# Nanobody design against 6-carboxy-5,6,7,8-tetrahydropterin synthase

The binder covers a largely hydrophobic surface on 6-carboxy-5,6,7,8-tetrahydropterin synthase from Planctomycetota, formed by two proline-containing loops and the helices beside them. All structures and binding changes described here are computed, with none measured in the laboratory.

Target sequence: MNISEKFEFAATHTLWNSKFTPEKNFELFGKCANPTGHGHNYVIEVVLNVPADYPWPGIGAIEKIIDENFISLVDHKNLNLDVPDFKTLNPTVENIAVVAWRKLTPALAPGLLDRINVWETDKTYCSYNGS

Starting nanobody: QVQLQESGGGLVQAGGSLRLSCVASGRTGEIAISVWFRQAPGKERKFVAAILGTVPTYAESVKGRFTISRDNAKNTVHLQMNSLKPEDTAVYYCHSYFGLLRATYWGKGTQVTVSS

Folding the sequences together gives this model.
């Protein structure tokens, strides 16, 4: 059985490749290459595999783990400057999902975390299950 | 074949302590969720404590007296029971979910008896 919960966080980012000229960066990333950055209200959905007939230990334990291991690290932050994982990765919606997976998997245990879904906008979405 | 084995039960006077262990054997992978239940004679099985990752959850009747923990290297879950009361007398069962197997298993139970 799958159980899921959605969390919101607000963060700013810039998409940039330091190996390219400013002109090339604007060509590739458009307005997301603006050096002052811009913000999104992200939605992250954490999907778990749980036994169908198992007494669930309570959503509060899940919320605590997710908050401590991901949300508190990214909420109200500049992803490029304040989150070490994004010093070597552009904070695209895909890489946000990968980073969330990497942080939450050890905190929840292997096989419990089924999927991470991240919305950057209503139309921009990434779904990641570790592969 | 996966098996769960409880140990550490016994007879103890009120106010005393016991430490229960639940050891998983077989090709299990890491425990995702582990739960202790207890069943008093003639009563339904009741939730005692659970651990998910490093986060414990407790029944109200045992908060502050019992501590659940896990040792992933030994694939073992523990229940430290302090300040035991006669109403804690029951058979204690471990029940673990192995996320990579997507399966749950029950232990055979261990008797805890708390005398006045």

At the start, the binder's CDR2 lies against target W56 and the helical residues A61, I62 and I65. CDR1 and CDR3 reach both target loops, N49 to P57 and A109 to L112. Every replacement is in the binder, and each mutant is made from and compared with the parent, meaning the best design so far.

1. G99Y/R102L changes CDR3, where G99 grazes target P110, G111 and L112, and R102 lightly touches target N49 and D114. The mutant scores far below the parent and is dropped. It has no reliably predicted pose. Tyrosine may be too large to fit against the target loop, although the loss of arginine could also matter.

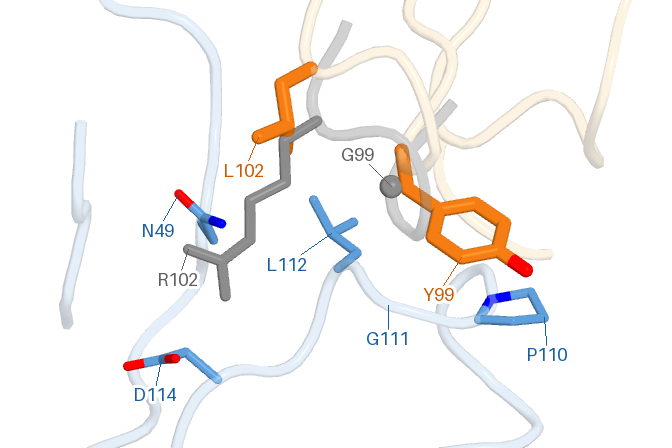
G99Y/R102L beside target N49, P110, G111, L112 and D114, with old side chains in gray, new ones in orange and target residues in blue. In every panel, a dashed line is a polar contact in that particular model; the text counts only contacts that most of the models share.

2. G99L/T104S replaces the same glycine along with T104, which rests on target P51 and Y54. The pair is predicted to weaken binding greatly, so the parent stays. The binder cannot be placed with confidence. Crowding at position 99 is again plausible, but its effect cannot be separated from that of T104S.

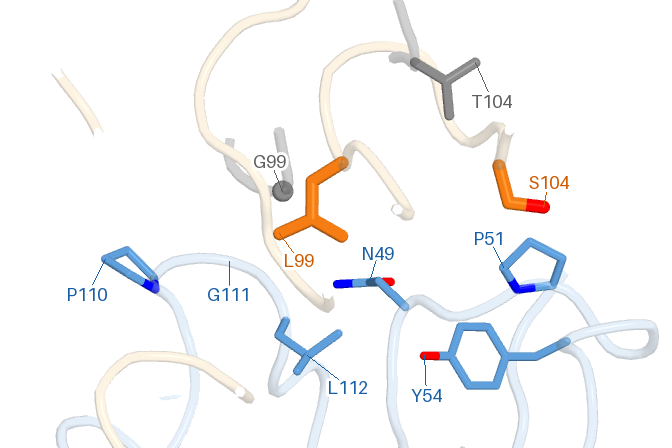
G99L/T104S with target N49, P51, Y54, P110, G111 and L112.

3. S96W/Y97L alters adjacent CDR3 residues. S96 only brushes target Y54, while Y97 hydrogen-bonds to the backbone of target N49 and lies against N49, V50 and P51. Affinity is expected to fall sharply, and neither replacement is kept. No dependable pose emerges, perhaps because leucine lacks the tyrosine's ring and hydroxyl, or because tryptophan disturbs the base of CDR3.

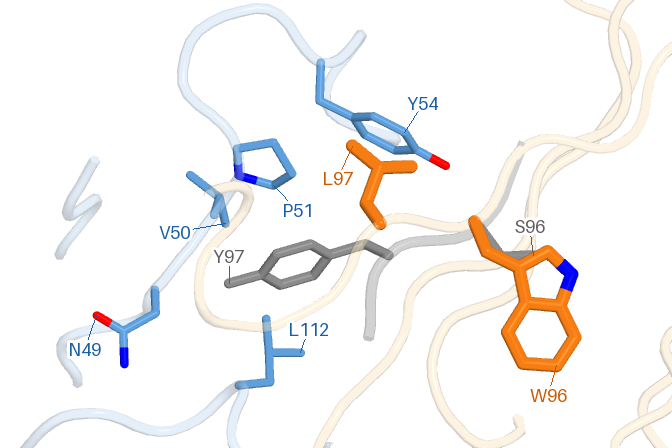
S96W/Y97L laid onto the parent's pose, with target N49, V50, P51, Y54 and L112.

4. G99A adds a methyl group to the glycine that skims target P110, G111 and L112. It is predicted to strengthen binding, and this mutant becomes the parent. A99 packs against target G111 and L112, while binder E30 gains contact with target A109 and binder Y97 with target Y54. The methyl probably fills a space too shallow for leucine or tyrosine, and it may also stiffen CDR3.

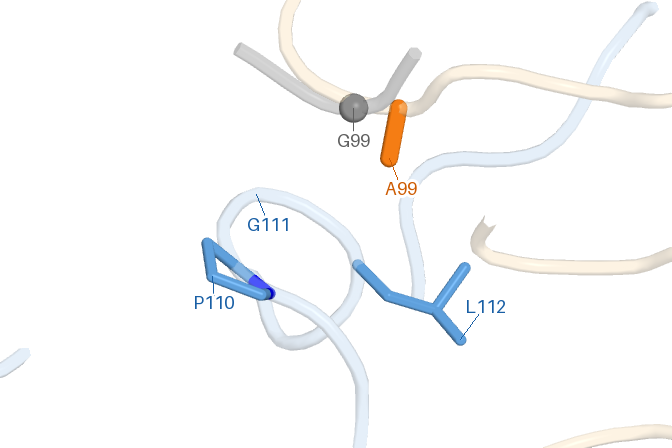
G99A with target P110, G111 and L112.

5. T104E puts an acid in place of the threonine that contacts target P51 and Y54. The mutant scores level with the parent and is not adopted. E104 keeps the Y54 contact but sits near the like charge of target D53. Elsewhere, binder A50 and L100 gain contacts with target W56 and G111 respectively, binder E30 leaves target A109, and binder H95 changes how it hydrogen-bonds to target Y54. These gains and losses may cancel.

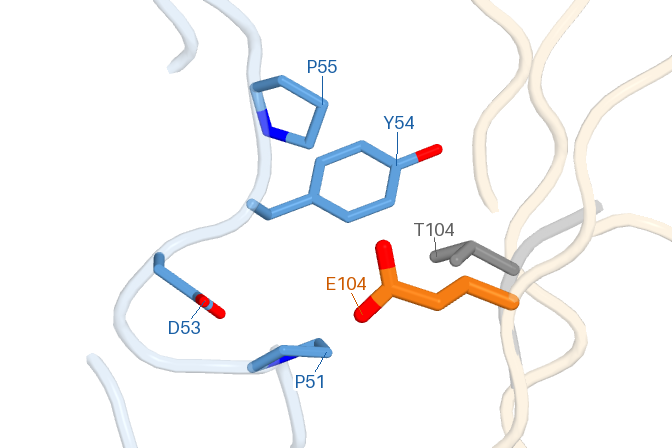
T104E with target P51, D53, Y54 and P55.

6. L52F/T104S enlarges the CDR2 leucine seated against target W56, A61, I62 and I65, and trims the threonine on target P51 and Y54. A large reduction in affinity is expected, and the parent stands. F52 additionally reaches target L48, L108 and L112, but S104 merely grazes target P51. Binder H95 loses its backbone hydrogen bond to target Y54, and binder Y97 and E30 lose their packing with target Y54 and A109 respectively. The ring may wedge in at the expense of other contacts, though serine could share responsibility.

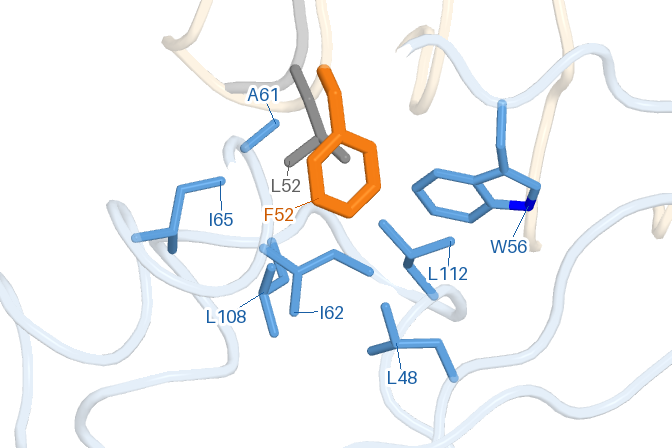
L52F with target L48, W56, A61, I62, I65, L108 and L112.

7. I31L/L100I swaps two side chains for their isomers. I31 in CDR1 scarcely meets target A109, and L100 in CDR3 leans on target P110. This mutant scores below the parent and is set aside. Both positions keep their contacts, but binder E30 loses target A109, so altered branching may shift the fit along this loop.

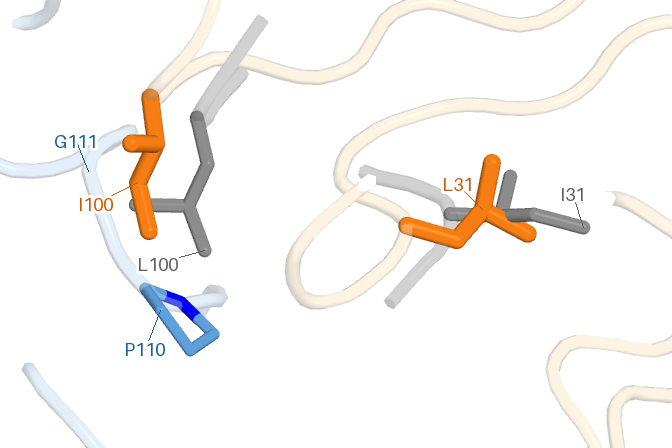
I31L/L100I with target P110 and G111.

8. T57I replaces a CDR2 threonine that, in the current parent, makes only glancing contact with target P57 and A61. Binding is predicted to weaken, so threonine stays. I57 packs more fully against both residues, which does not explain the result. The larger side chain may be awkward to accommodate here.

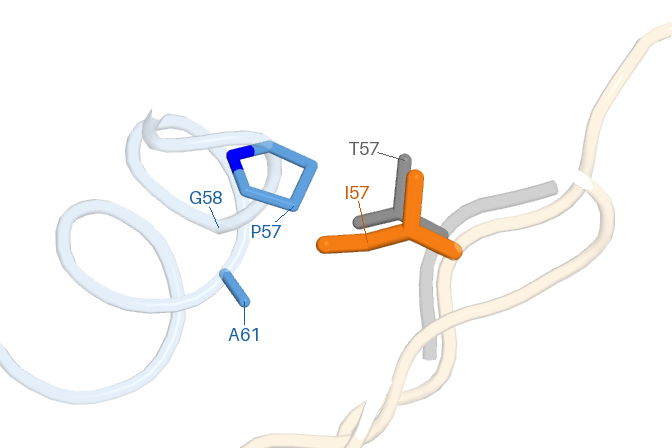
T57I with target P57, G58 and A61.

9. L52W/R102P changes the leucine on target W56, A61, I62 and I65, and the arginine that now rests against target N49. The combination scores far below the parent and is discarded. No trustworthy pose is found. Tryptophan could overfill the hydrophobic site, proline could distort the CDR3 backbone, or both.

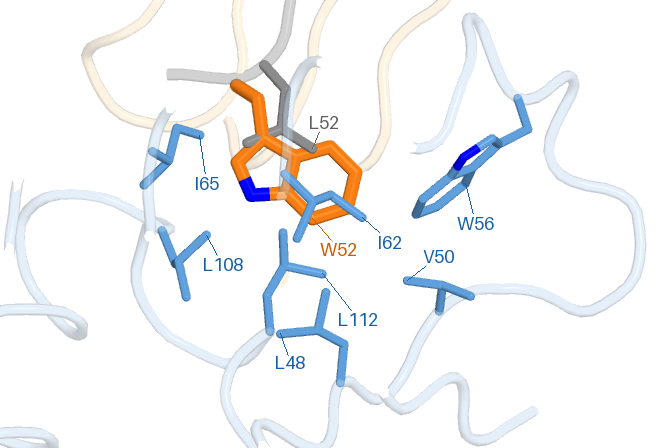
L52W with target L48, V50, W56, I62, I65, L108 and L112.

10. L52V/Y97K shortens that leucine and replaces the tyrosine that bonds to target N49 and covers V50, P51 and Y54. Together they are expected to reduce affinity greatly, leaving the parent unchanged. The binder's placement is uncertain. Valine may underfill its site, while lysine brings a charge to a mostly nonpolar patch.

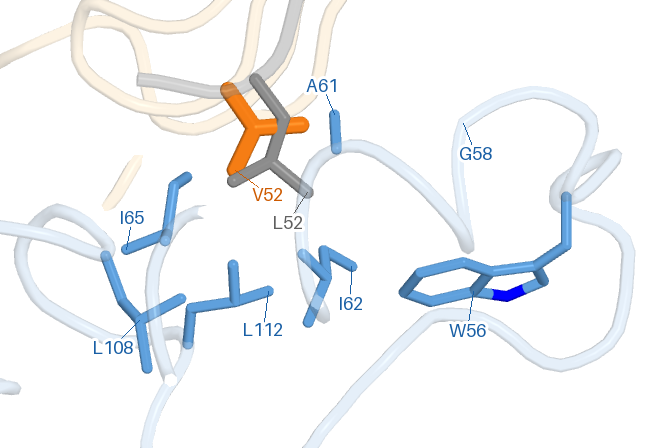
L52V with target W56, G58, A61, I62, I65, L108 and L112.

11. T57V exchanges hydroxyl for methyl on the threonine that skirts target P57 and A61. Predicted binding is essentially unchanged, and the parent is retained. V57 touches the same residues just as lightly, while binder A50 gains packing with target W56 and binder H95 a hydrogen bond to target Y54. Set beside T57I, this suggests that size matters more here than the hydroxyl.

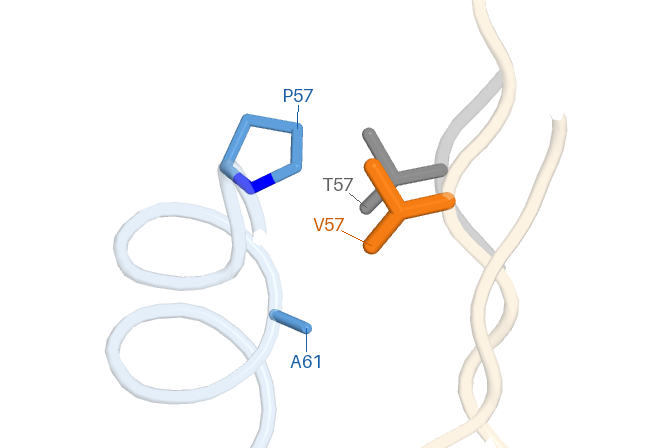
T57V with target P57 and A61.

12. V55E introduces a charge where a CDR2 valine lies along target A61, K64 and I65. The mutant scores about the same as the parent and is not carried forward. E55 preserves those contacts and forms a salt bridge with target K64, but repulsion from nearby target E68 may offset the attraction.

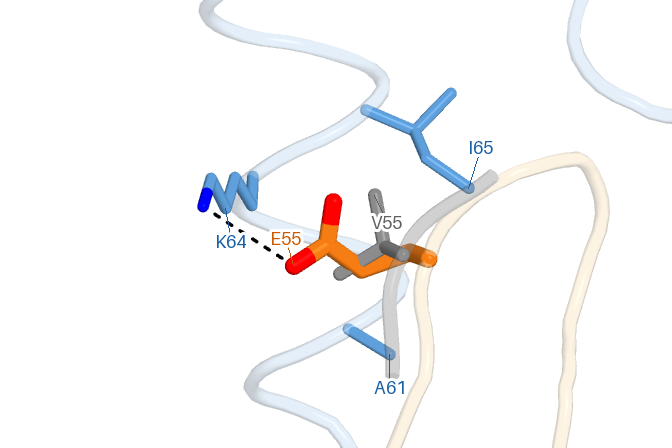
V55E with target A61, K64 and I65.

13. T57I/R102F replaces the threonine near target P57 and A61 and the arginine against target N49. The pair is predicted to weaken binding and is dropped. I57 contacts target A61, and F102 lies on target V50 and P51. Binder E30 loses target A109, and binder H95 its backbone hydrogen bond to target Y54. Since T57I alone also scores below the parent, phenylalanine evidently offers no rescue, but its own effect is unclear.

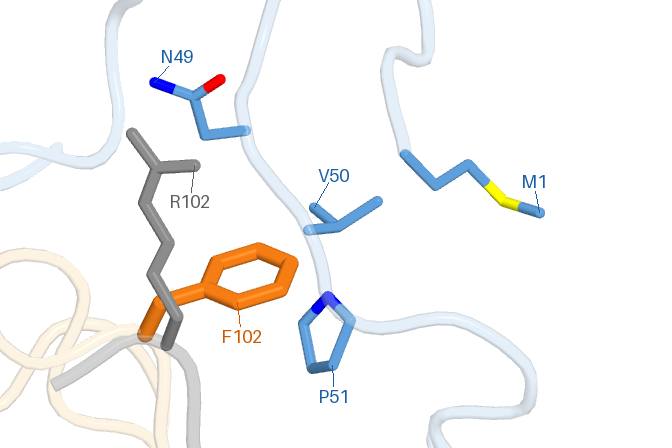
R102F with target M1, N49, V50 and P51.

14. Y97M puts a flexible, nonpolar chain in place of the tyrosine spanning target N49, V50, P51 and Y54. It scores far below the parent, which keeps its tyrosine. No convincing pose is predicted. This single replacement suggests that hydrophobicity is not enough, and that the flat ring, its hydrogen bond to the target backbone, or both are needed.

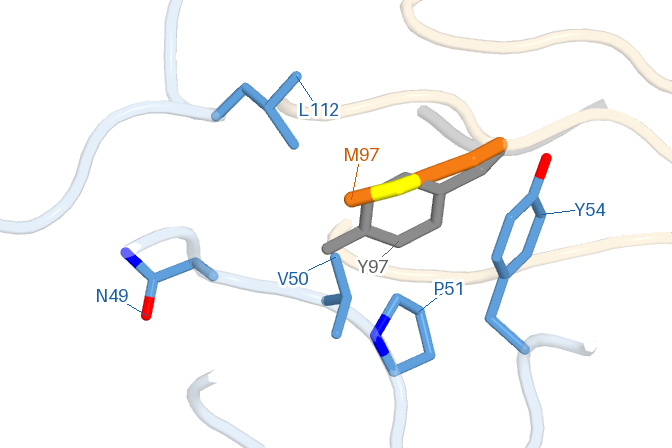
Y97M with target N49, V50, P51, Y54 and L112.

15. Y97R substitutes arginine for the same tyrosine on the target's N49 loop. Binding is predicted to be much weaker, and the replacement is rejected. The pose is again unresolved. Although arginine can donate hydrogen bonds, its charge and flexibility probably suit this surface poorly.

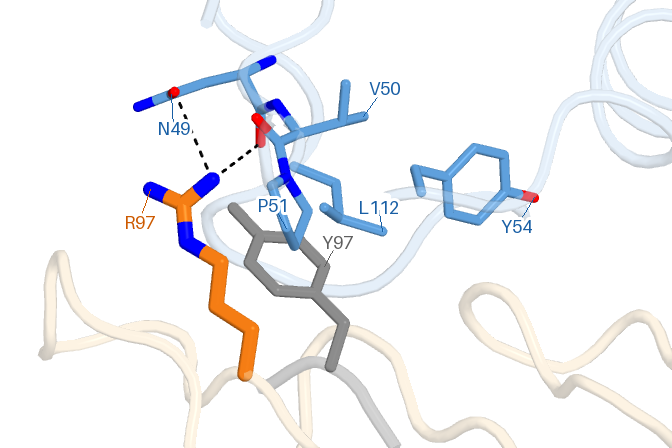
Y97R with target N49, V50, P51, Y54 and L112.

16. S34T/G53A adds a methyl group to both S34 in CDR1, which brushes target Y54, and G53 in CDR2, which just reaches target I65 and A107. The pair is expected to enhance affinity and joins G99A in the new parent. T34 has no persistent target contact and A53 touches the same residues only lightly, but binder H95 gains a hydrogen bond to target Y54. The benefit may be indirect, through steadier binder loops, and cannot be assigned to either replacement alone.

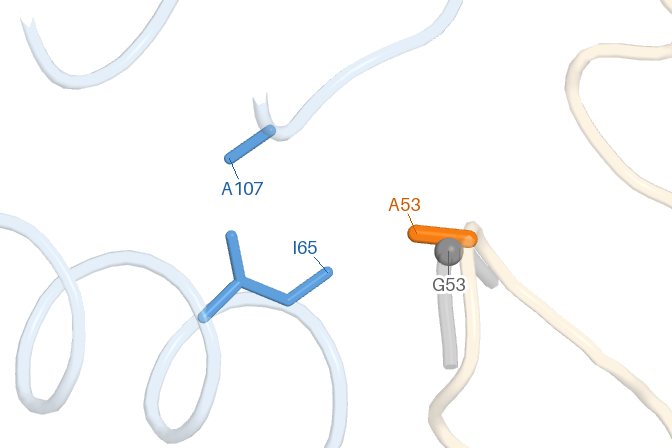
G53A with target I65 and A107.

17. E30G removes the CDR1 side chain that lies on target A109 and P110. The mutant scores on a par with the parent, so glutamate remains. G30 makes no lasting contact with the target, which suggests that this packing contributes little and that its loss is unlikely to explain the earlier declines.

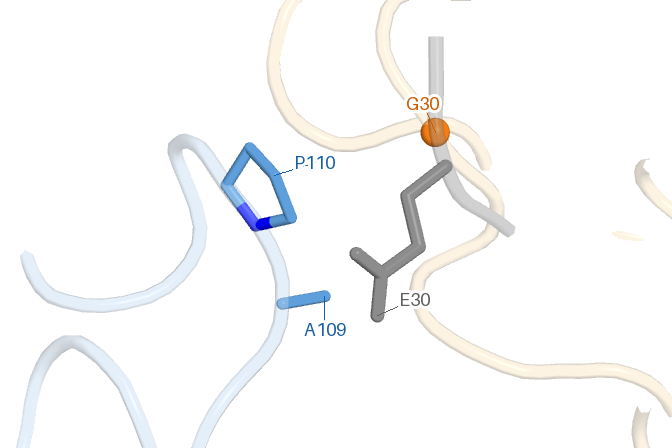
E30G with target A109 and P110.

The best design overall is S34T/G53A/G99A. It scores far above the starting nanobody, and its interface is predicted with moderate confidence.

Final sequence: QVQLQESGGGLVQAGGSLRLSCVASGRTGEIAITVWFRQAPGKERKFVAAILATVPTYAESVKGRFTISRDNAKNTVHLQMNSLKPEDTAVYYCHSYFALLRATYWGKGTQVTVSS

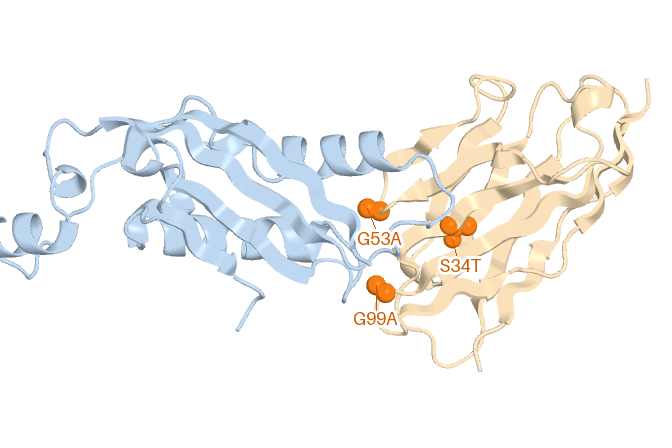
The whole final complex, with the target in pale blue, the binder in pale orange and the side chains of S34T/G53A/G99A as orange spheres.

For this target, the predictions favor a closely fitted, mostly nonpolar surface refined by small additions. The clearest preferences are tyrosine at binder position 97, lying along target N49 to P51 and bonding to the backbone, and alanine at 99, against target G111 and L112. Leucine at binder position 52 appears to suit the site around target W56, I62 and I65, although its alternatives appear only in paired replacements. Binder I33, V35 and H95 surround target Y54, with H95 supplying hydrogen bonds, but none is tested directly. Binder T34 and A53 are favored as a pair.

The predictions tolerate glycine at binder position 30, valine at 57 and glutamate at 55 or 104, each without gain. They argue against replacing Y97 and against isoleucine at 57, and, less certainly, against large residues at 99, resizing L52 and the I31L/L100I pair. Extra contacts or a new salt bridge do not by themselves improve predicted binding, so the favored side chains are those that fit the available space while preserving the contacts around target Y54.